# Fitting a nanobody to an Ssb-like OB fold

A protein surface that mixes charged and nonpolar side chains poses a double problem: a binder must cover the greasy parts without stripping water from charges it cannot pair. The site here is such a surface, on the single-stranded DNA binding protein Ssb-like OB fold domain-containing protein from the TACK group. All structures and binding effects described here are computed, not measured.

Target sequence: MSDIKEGDNEINIEAEVVEKSYAREVRSKYGRVLMVADATLKDETGKITMTLWNEQVKQVMVGDKVKIENGYAKSFRNILQLSTGKYGKLTVI

Starting nanobody: QLQLVESGGGLVQAGGSMRLSCAASRNIIDLSMGWHRQAPGKQRELVAKIFDDETLYADSVKGRFTISRDNTKNTVYLQMNSLKVEDTAVYYCAASYISEPRTYWGQGTQVTVSS

Predicted starting complex, target first:
């Protein structure tokens, strides 16, 4: 994961969830309420922040090992963030 | 503070069945709860998780194990059928409030499957 850069896609990693933020509600541009939290993923090469959405927030706990398939990375407030988006998949393993 | 107490572990023959229980010290209706296990020399891994009306299973136990909960007893169960020697591990109950970053862990219960 230490080689992940802003703009990367088709990201496939396995990592441990070592931290998770409090969940918070945000509104989409369509007025729907979304649940969001940030998780810190760690493997043998480093850490990355991942954005969890809706059911992922409930699904993922600190201490879980997760597999990300077809993830993408973007920076938010100068922090590199991993997400599944609509095309990626998160699996708790 | 949320406390979790596992019970039901022990020795069982391969092909046998066993039920684990995890009693919570608080109401579990707003919790994501699950079972993890750790075999000697291995990392802890997910076995099963229950959140809202959904369940999730590790591929290695799918079709053999069933997670369930009784909100009136604040208890989560793991029914383990068709047990294999490779299911031998310490089984841990885990829980998290959806809105909190912390995971609460039980002390673990040993499950030993003999051939």
């Amino acid at each position: 994961m230490s080689d992940i850069k802003e703009g990367d896609n088709e990201i496939n990693i396995e990592a441990e969830v070592v931290e998770k933020s409090y969940a918070r509600e945000v509104r989409s541009k369509y007025g729907r309420v979304l649940m969001v939290a940030d998780a810190t993923l760690k493997d043998e090469t480093g850490k990355i922040t991942m954005t969890l959405w809706n059911e992922q927030v409930k699904q993922v706990m600190v201490g879980d090992k997760v597999k990300i398939e077809n993830g993408y990375a973007k920076s938010f407030r100068n922090i590199l963030q991993l997400s599944t988006g609509k095309y990626g998949k998160l699996t708790v393993i | 503070q949320l406390q979790l107490v596992e019970s039901g572990g022990g020795l069982v023959q391969a092909g046998g069945s066993m039920r684990l229980s995890c009693a919570a010290s608080r109401n579990i209706i707003d919790l994501s709860m699950g079972w993890h296990r750790q075999a000697p020399g291995k990392q802890r891994e997910l076995v099963a998780k229950i959140f809202d009306d959904e369940t999730l299973y590790a591929d290695s136990v799918k079709g053999r194990f069933t997670i369930s909960r009784d909100n009136t007893k604040n208890t989560v169960y793991l029914q383990m059928n068709s047990l294999k020697v490779e299911d031998t591990a310490v089984y841990y109950c885990a829980a998290s409030y959806i809105s909190e970053p912390r995971t609460y862990w039980g002390q673990g219960t040993q499950v030993t499957v003999s051939s």

Residues are numbered sequentially along each chain, not by an antibody scheme. All substitutions are in the binder. Each trial is compared with the parent sequence, the best variant so far, which changes only when a trial improves on it. The starting nanobody has no reliable placement on the target, so its contacts are unknown.

## 1. L56E/S96N/I98G

What happens when Leu56 in CDR2 becomes glutamate, while Ser96 and Ile98 in CDR3 become asparagine and glycine?

The combination is predicted to be deleterious. Losing two hydrophobic side chains and loosening the loop may contribute, but there are no dependable contacts to confirm this.

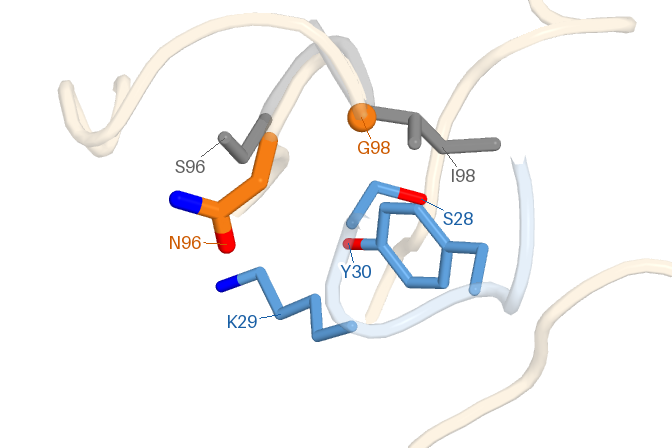
I98G and S96N near target Ser28, Lys29 and Tyr30, with the old binder laid onto the new pose; old side chains are gray, new ones orange and target residues blue. Dashes in these pictures mark polar contacts in a single prediction; only those that persist from model to model count as bonds in the text.

## 2. S96I/T103I

Does CDR3 benefit from isoleucines in place of Ser96 and Thr103?

The pair is predicted to weaken binding. Both positions trade a hydroxyl for hydrocarbon bulk, but the uncertain placement leaves the cause open.

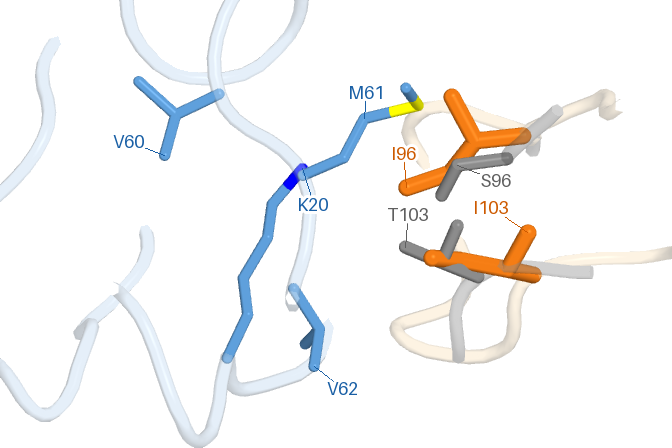
S96I and T103I with target Lys20, Val60, Met61 and Val62.

## 3. S32Y/F51Q

What if Ser32 in CDR1 gains an aromatic ring while Phe51 in CDR2 exchanges its ring for an amide?

This is expected to hurt. The variant has no trustworthy pose, and this trial alone cannot separate the two effects.

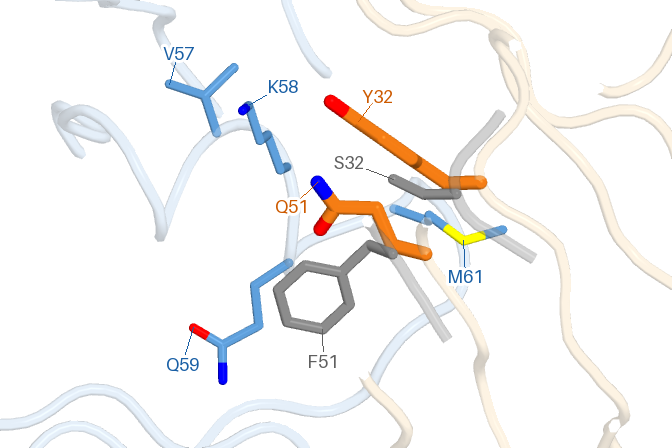
S32Y and F51Q with target Val57, Lys58, Gln59 and Met61.

## 4. P101L

How does CDR3 respond when Pro101 becomes leucine?

The substitution is predicted to be damaging. Proline restricts the backbone, so leucine may leave the loop less organized, an inference from chemistry alone.

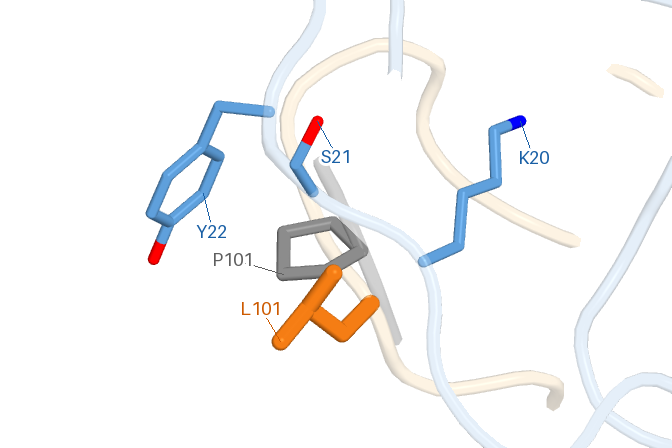
P101L beside target Lys20, Ser21 and Tyr22.

## 5. D52I

What comes of exchanging acidic Asp52 in CDR2 for nonpolar isoleucine?

Binding is predicted to weaken. The carboxylate may be useful here, although neither model is certain enough to identify a partner for it.

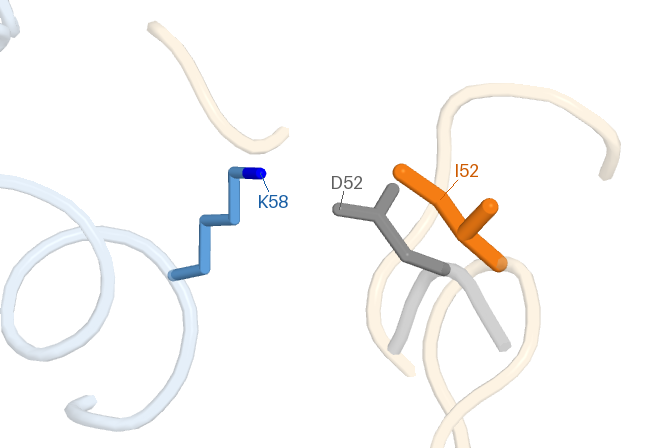
D52I beside target Lys58.

## 6. K49S/F51H/S96V

How does the binder fare with serine for Lys49 and histidine for Phe51 in CDR2, plus valine for Ser96?

The set is predicted to be deleterious. It removes a positive charge, alters a ring and drops a hydroxyl, and no reliable contacts show which matters.

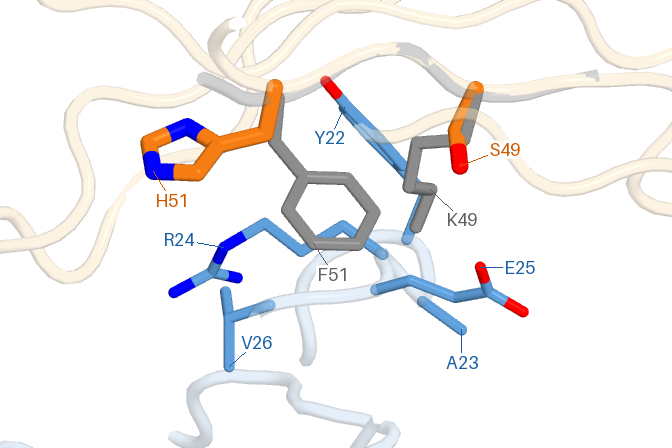
K49S and F51H near target Tyr22 through Val26, with the old binder laid onto the new pose.

## 7. I98L

Does it matter if Ile98 becomes its isomer, leucine?

The change is predicted to be neutral, and the parent sequence keeps isoleucine. Similar size and hydrophobicity may account for this, though the pose remains unresolved.

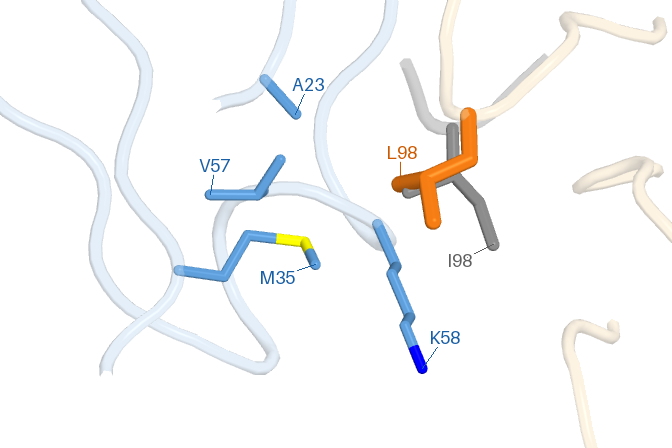
I98L with target Ala23, Met35, Val57 and Lys58.

## 8. S32D

What does a negative charge do in place of Ser32?

Aspartate is expected to hurt. A carboxylate is harder to pull out of water than a hydroxyl, a possible cost that the uncertain structure cannot confirm.

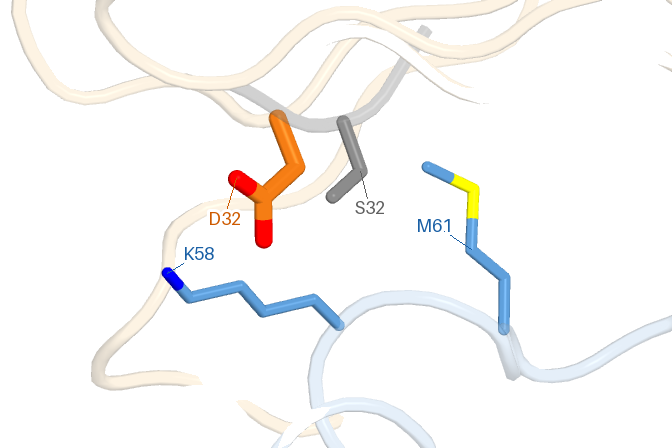
S32D near target Lys58 and Met61.

## 9. L56D/S99P

What if Leu56 becomes aspartate and Ser99 in CDR3 becomes proline?

Together they are predicted to be damaging. With no settled binding mode, either the added charge or the constrained backbone could be responsible.

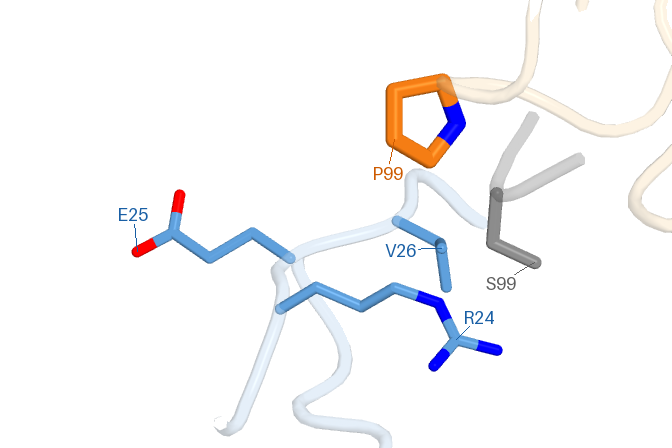
S99P near target Arg24, Glu25 and Val26, with the old binder laid onto the new pose.

## 10. S32T/L56E/S96E

How does threonine for Ser32 combine with glutamates for Leu56 and Ser96?

The trio is predicted to weaken binding. Every variant so far with an acid at position 56 has fared worse, but always alongside other substitutions and without interpretable contacts.

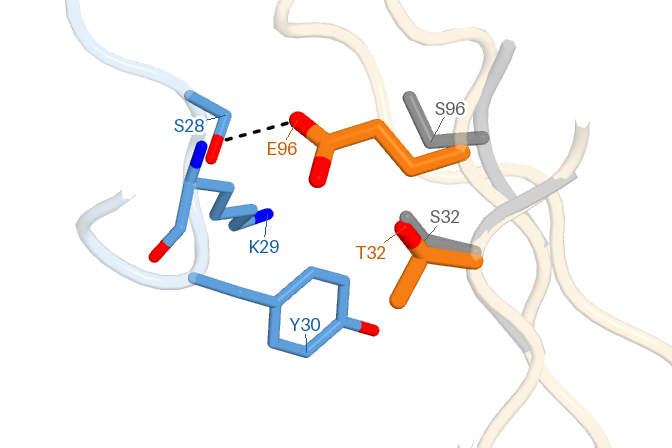
S32T and S96E near target Ser28, Lys29 and Tyr30, with the old binder laid onto the new pose.

## 11. S32Y

What does tyrosine do in place of Ser32 when Phe51 is left alone?

It is predicted to be deleterious by itself. The ring may be too large for this position, though the placement is too doubtful to establish a clash.

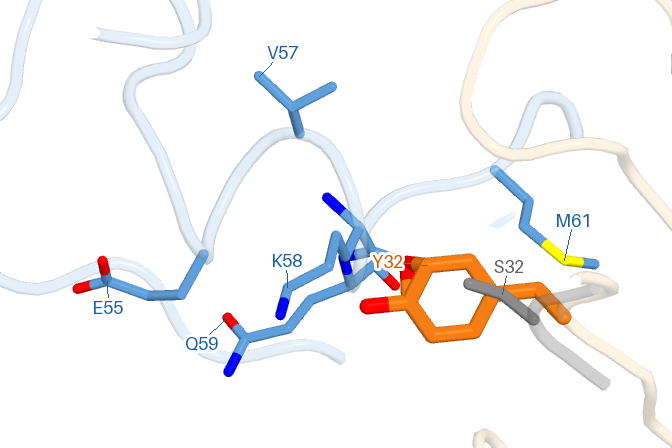
S32Y with target Glu55, Val57, Lys58, Gln59 and Met61.

## 12. M33F/A95H

Do aromatic rings suit the positions of Met33 in CDR1 and Ala95 in CDR3?

The pair is expected to hurt. Rigid bulk at the loop bases might disturb the nanobody's own packing; no interface contact explains the result.

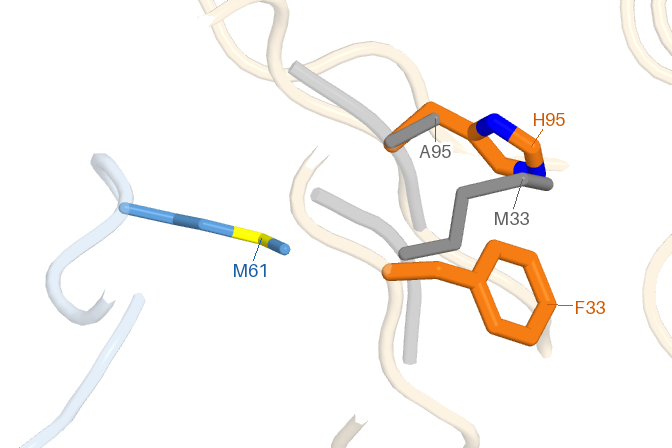
M33F and A95H with target Met61.

## 13. S32K

What about a positive charge in place of Ser32?

Lysine is predicted to be damaging, so the starting nanobody remains the parent sequence. With tyrosine and both charges disfavored, the position seems to prefer something small and neutral.

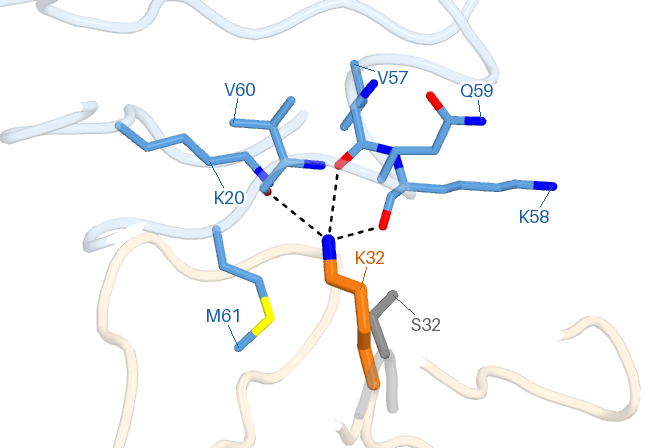
S32K with target Lys20 and Val57 through Met61.

## 14. K49L/F51S/I98D

What follows when Lys49 becomes leucine, Phe51 serine and Ile98 aspartate?

Weaker binding is predicted. The binder becomes more negative and its hydrophobic groups are redistributed, but without a credible pose these effects cannot be untangled.

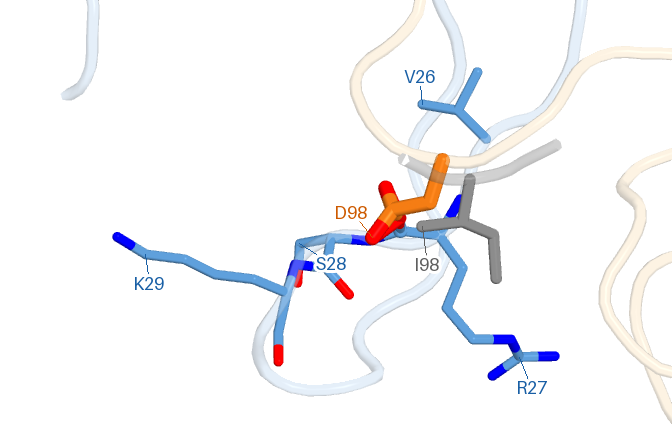
I98D near target Val26 through Lys29, with the old binder laid onto the new pose.

## 15. L56I

Does it matter if Leu56, whose contacts are unknown, becomes isoleucine?

The substitution is predicted to be beneficial and enters the parent sequence. The nanobody now has a well-defined placement, in which Ile56 only grazes target Gln59. So light a contact hardly explains the gain. Branching closer to the backbone may instead steady this part of CDR2 while keeping it nonpolar.

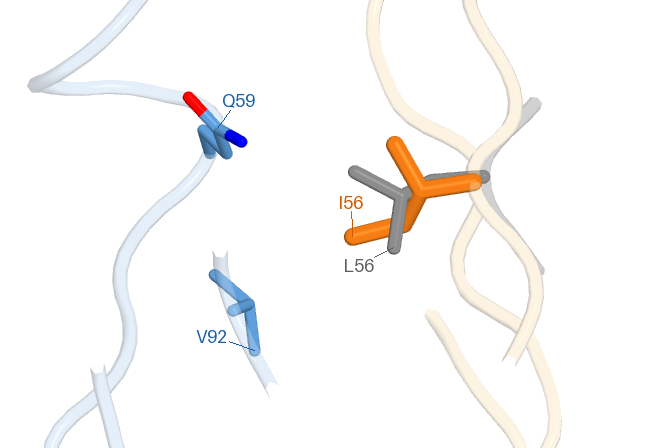
L56I with target Gln59 and Val92.

## 16. F51S

Binder Phe51 rests against target Lys58 and Gln59, so what happens when it becomes serine?

The modelled interface deteriorates, and phenylalanine stays. The variant can no longer be placed reliably. Lysine and glutamine carry methylene groups behind their polar tips, and serine is probably too small and polar to cover them.

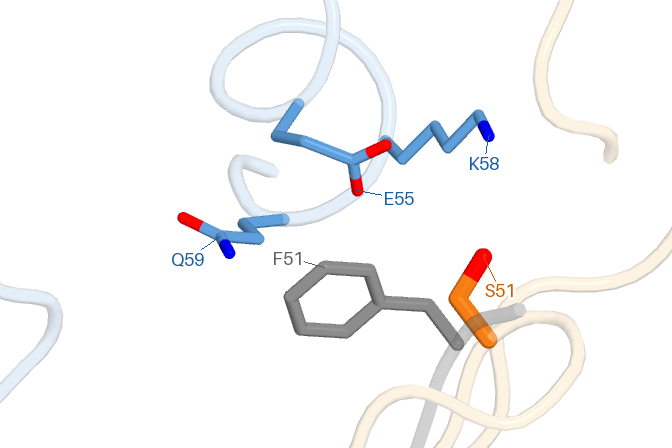
F51S with target Glu55, Lys58 and Gln59.

## 17. S99M

What does methionine do in place of Ser99, which only brushes target Tyr22 and Ala23?

It is predicted to strengthen binding and is carried forward with Ile56. Met99 lies against target Ala23 and Met35, and its backbone forms a hydrogen bond with the backbone of Ala23. The gain may come from the nonpolar contact, from better seating of the loop's main chain, or from both.

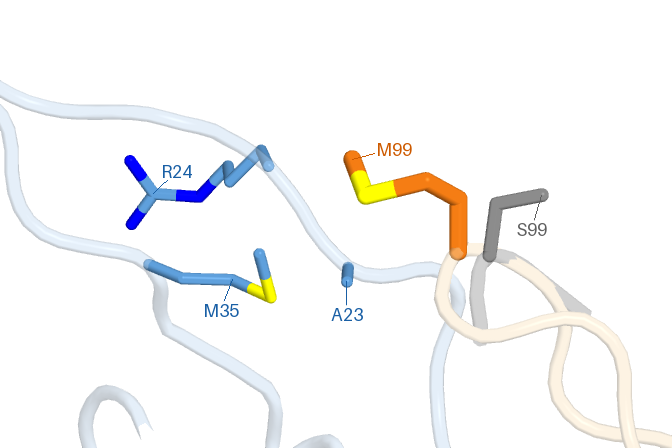
S99M with target Ala23, Arg24 and Met35.

## 18. S32T/A94V/I98P

Binder Ser32 hydrogen-bonds to the backbone of target Lys58, Ala94 in CDR3 just reaches target Met61, and Ile98 leans on target Met35 and Lys58. What if they become threonine, valine and proline, respectively?

The set is predicted to be advantageous, and all three join the parent sequence. Thr32 keeps the hydrogen bond and adds contact with target Met61, against which Val94 also settles. Pro98 gives up target Met35 but stays against Lys58, and its backbone hydrogen-bonds to target Lys20.

The extra methyl groups plausibly enclose the target methionine more snugly, while proline may hold CDR3 in a suitable shape. No substitution can be credited alone, and S32T also appears in the unfavorable combination of trial 10.

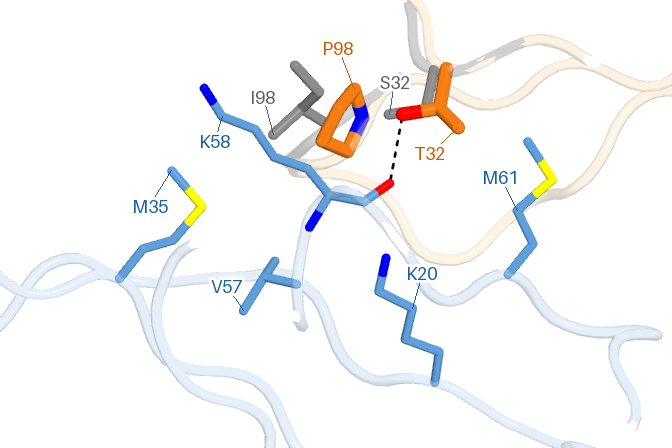
S32T and I98P with target Lys20, Met35, Val57, Lys58 and Met61.

## 19. F51V/M99T

Binder Phe51 covers target Lys58 and Gln59, while Met99 touches target Ala23 and Met35 and shares a backbone hydrogen bond with Ala23. What happens when they shrink to valine and threonine?

The modelled interface improves, and both are kept. Val51 still meets target Lys58 and Gln59. Thr99 retains the hydrogen bond and packing with target Ala23 but loses Met35, and binder Ile56 loses its contact with target Gln59.

These contacts do not explain the gain, and the two substitutions are not tested separately. They do suggest that position 51 can manage without a ring if it stays nonpolar, and that reaching target Met35 is dispensable.

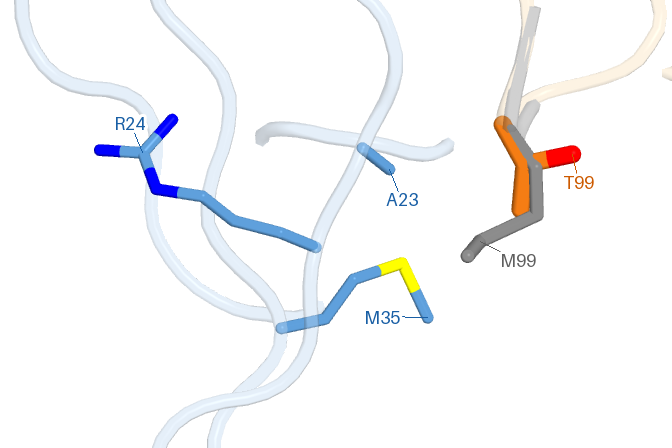
M99T with target Ala23, Arg24 and Met35.

## What does this target want from a binder?

The best variant carries S32T/F51V/L56I/A94V/I98P/S99T. It is predicted to be far better than the start, and its interface is modelled with confidence.

Final sequence: QLQLVESGGGLVQAGGSMRLSCAASRNIIDLTMGWHRQAPGKQRELVAKIVDDETIYADSVKGRFTISRDNTKNTVYLQMNSLKVEDTAVYYCVASYPTEPRTYWGQGTQVTVSS

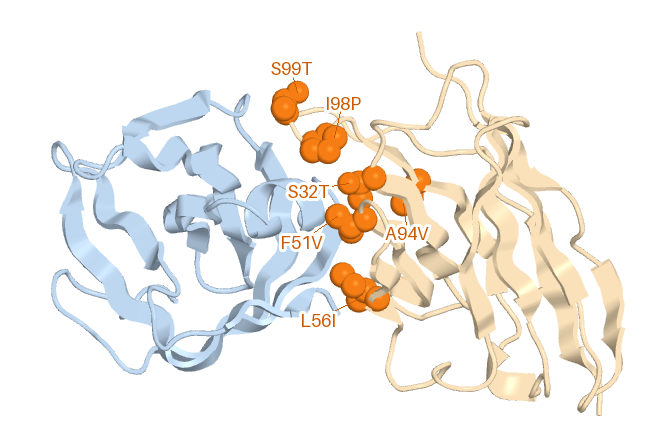
The whole final complex, with the target pale blue, the binder pale orange and side chains that differ from the start as orange spheres.

The predictions favor compact side chains around target Met61, supplied by binder Thr32, Val94, Ser96 and Thr103. The two threonines also hydrogen-bond to the target backbone, Thr32 at Lys58 and Thr103 at Val62. Framework Leu46 adds nonpolar contact with target Val92 and Ile93.

Around this center, they favor complementary charges. Binder Arg44, Lys49 and Asp52 form salt bridges with target Glu16, Asp64 and Lys58, respectively. Asp52 also lies near the like charge of target Glu55, yet is preferred to isoleucine, probably because of its salt bridge. Elsewhere in CDR2, a nonpolar residue at 51 suits target Lys58 and Gln59, and isoleucine is favored at 56, perhaps indirectly.

In CDR3, they favor a proline-braced segment along target Lys20 through Ala23. Binder Pro98 and Thr99 provide backbone hydrogen bonds, Glu100 lies against target Tyr22, and Pro101 spans target Lys20, Ser21 and Tyr22.

The clearest things to avoid, according to the single-substitution predictions, are bulk or charge at binder position 32, serine at 51, and swapping Asp52 or Pro101 for a branched hydrocarbon side chain. Acids at 56 and replacements of Lys49 or Ser96 also look unfavorable, although that evidence comes only from combinations.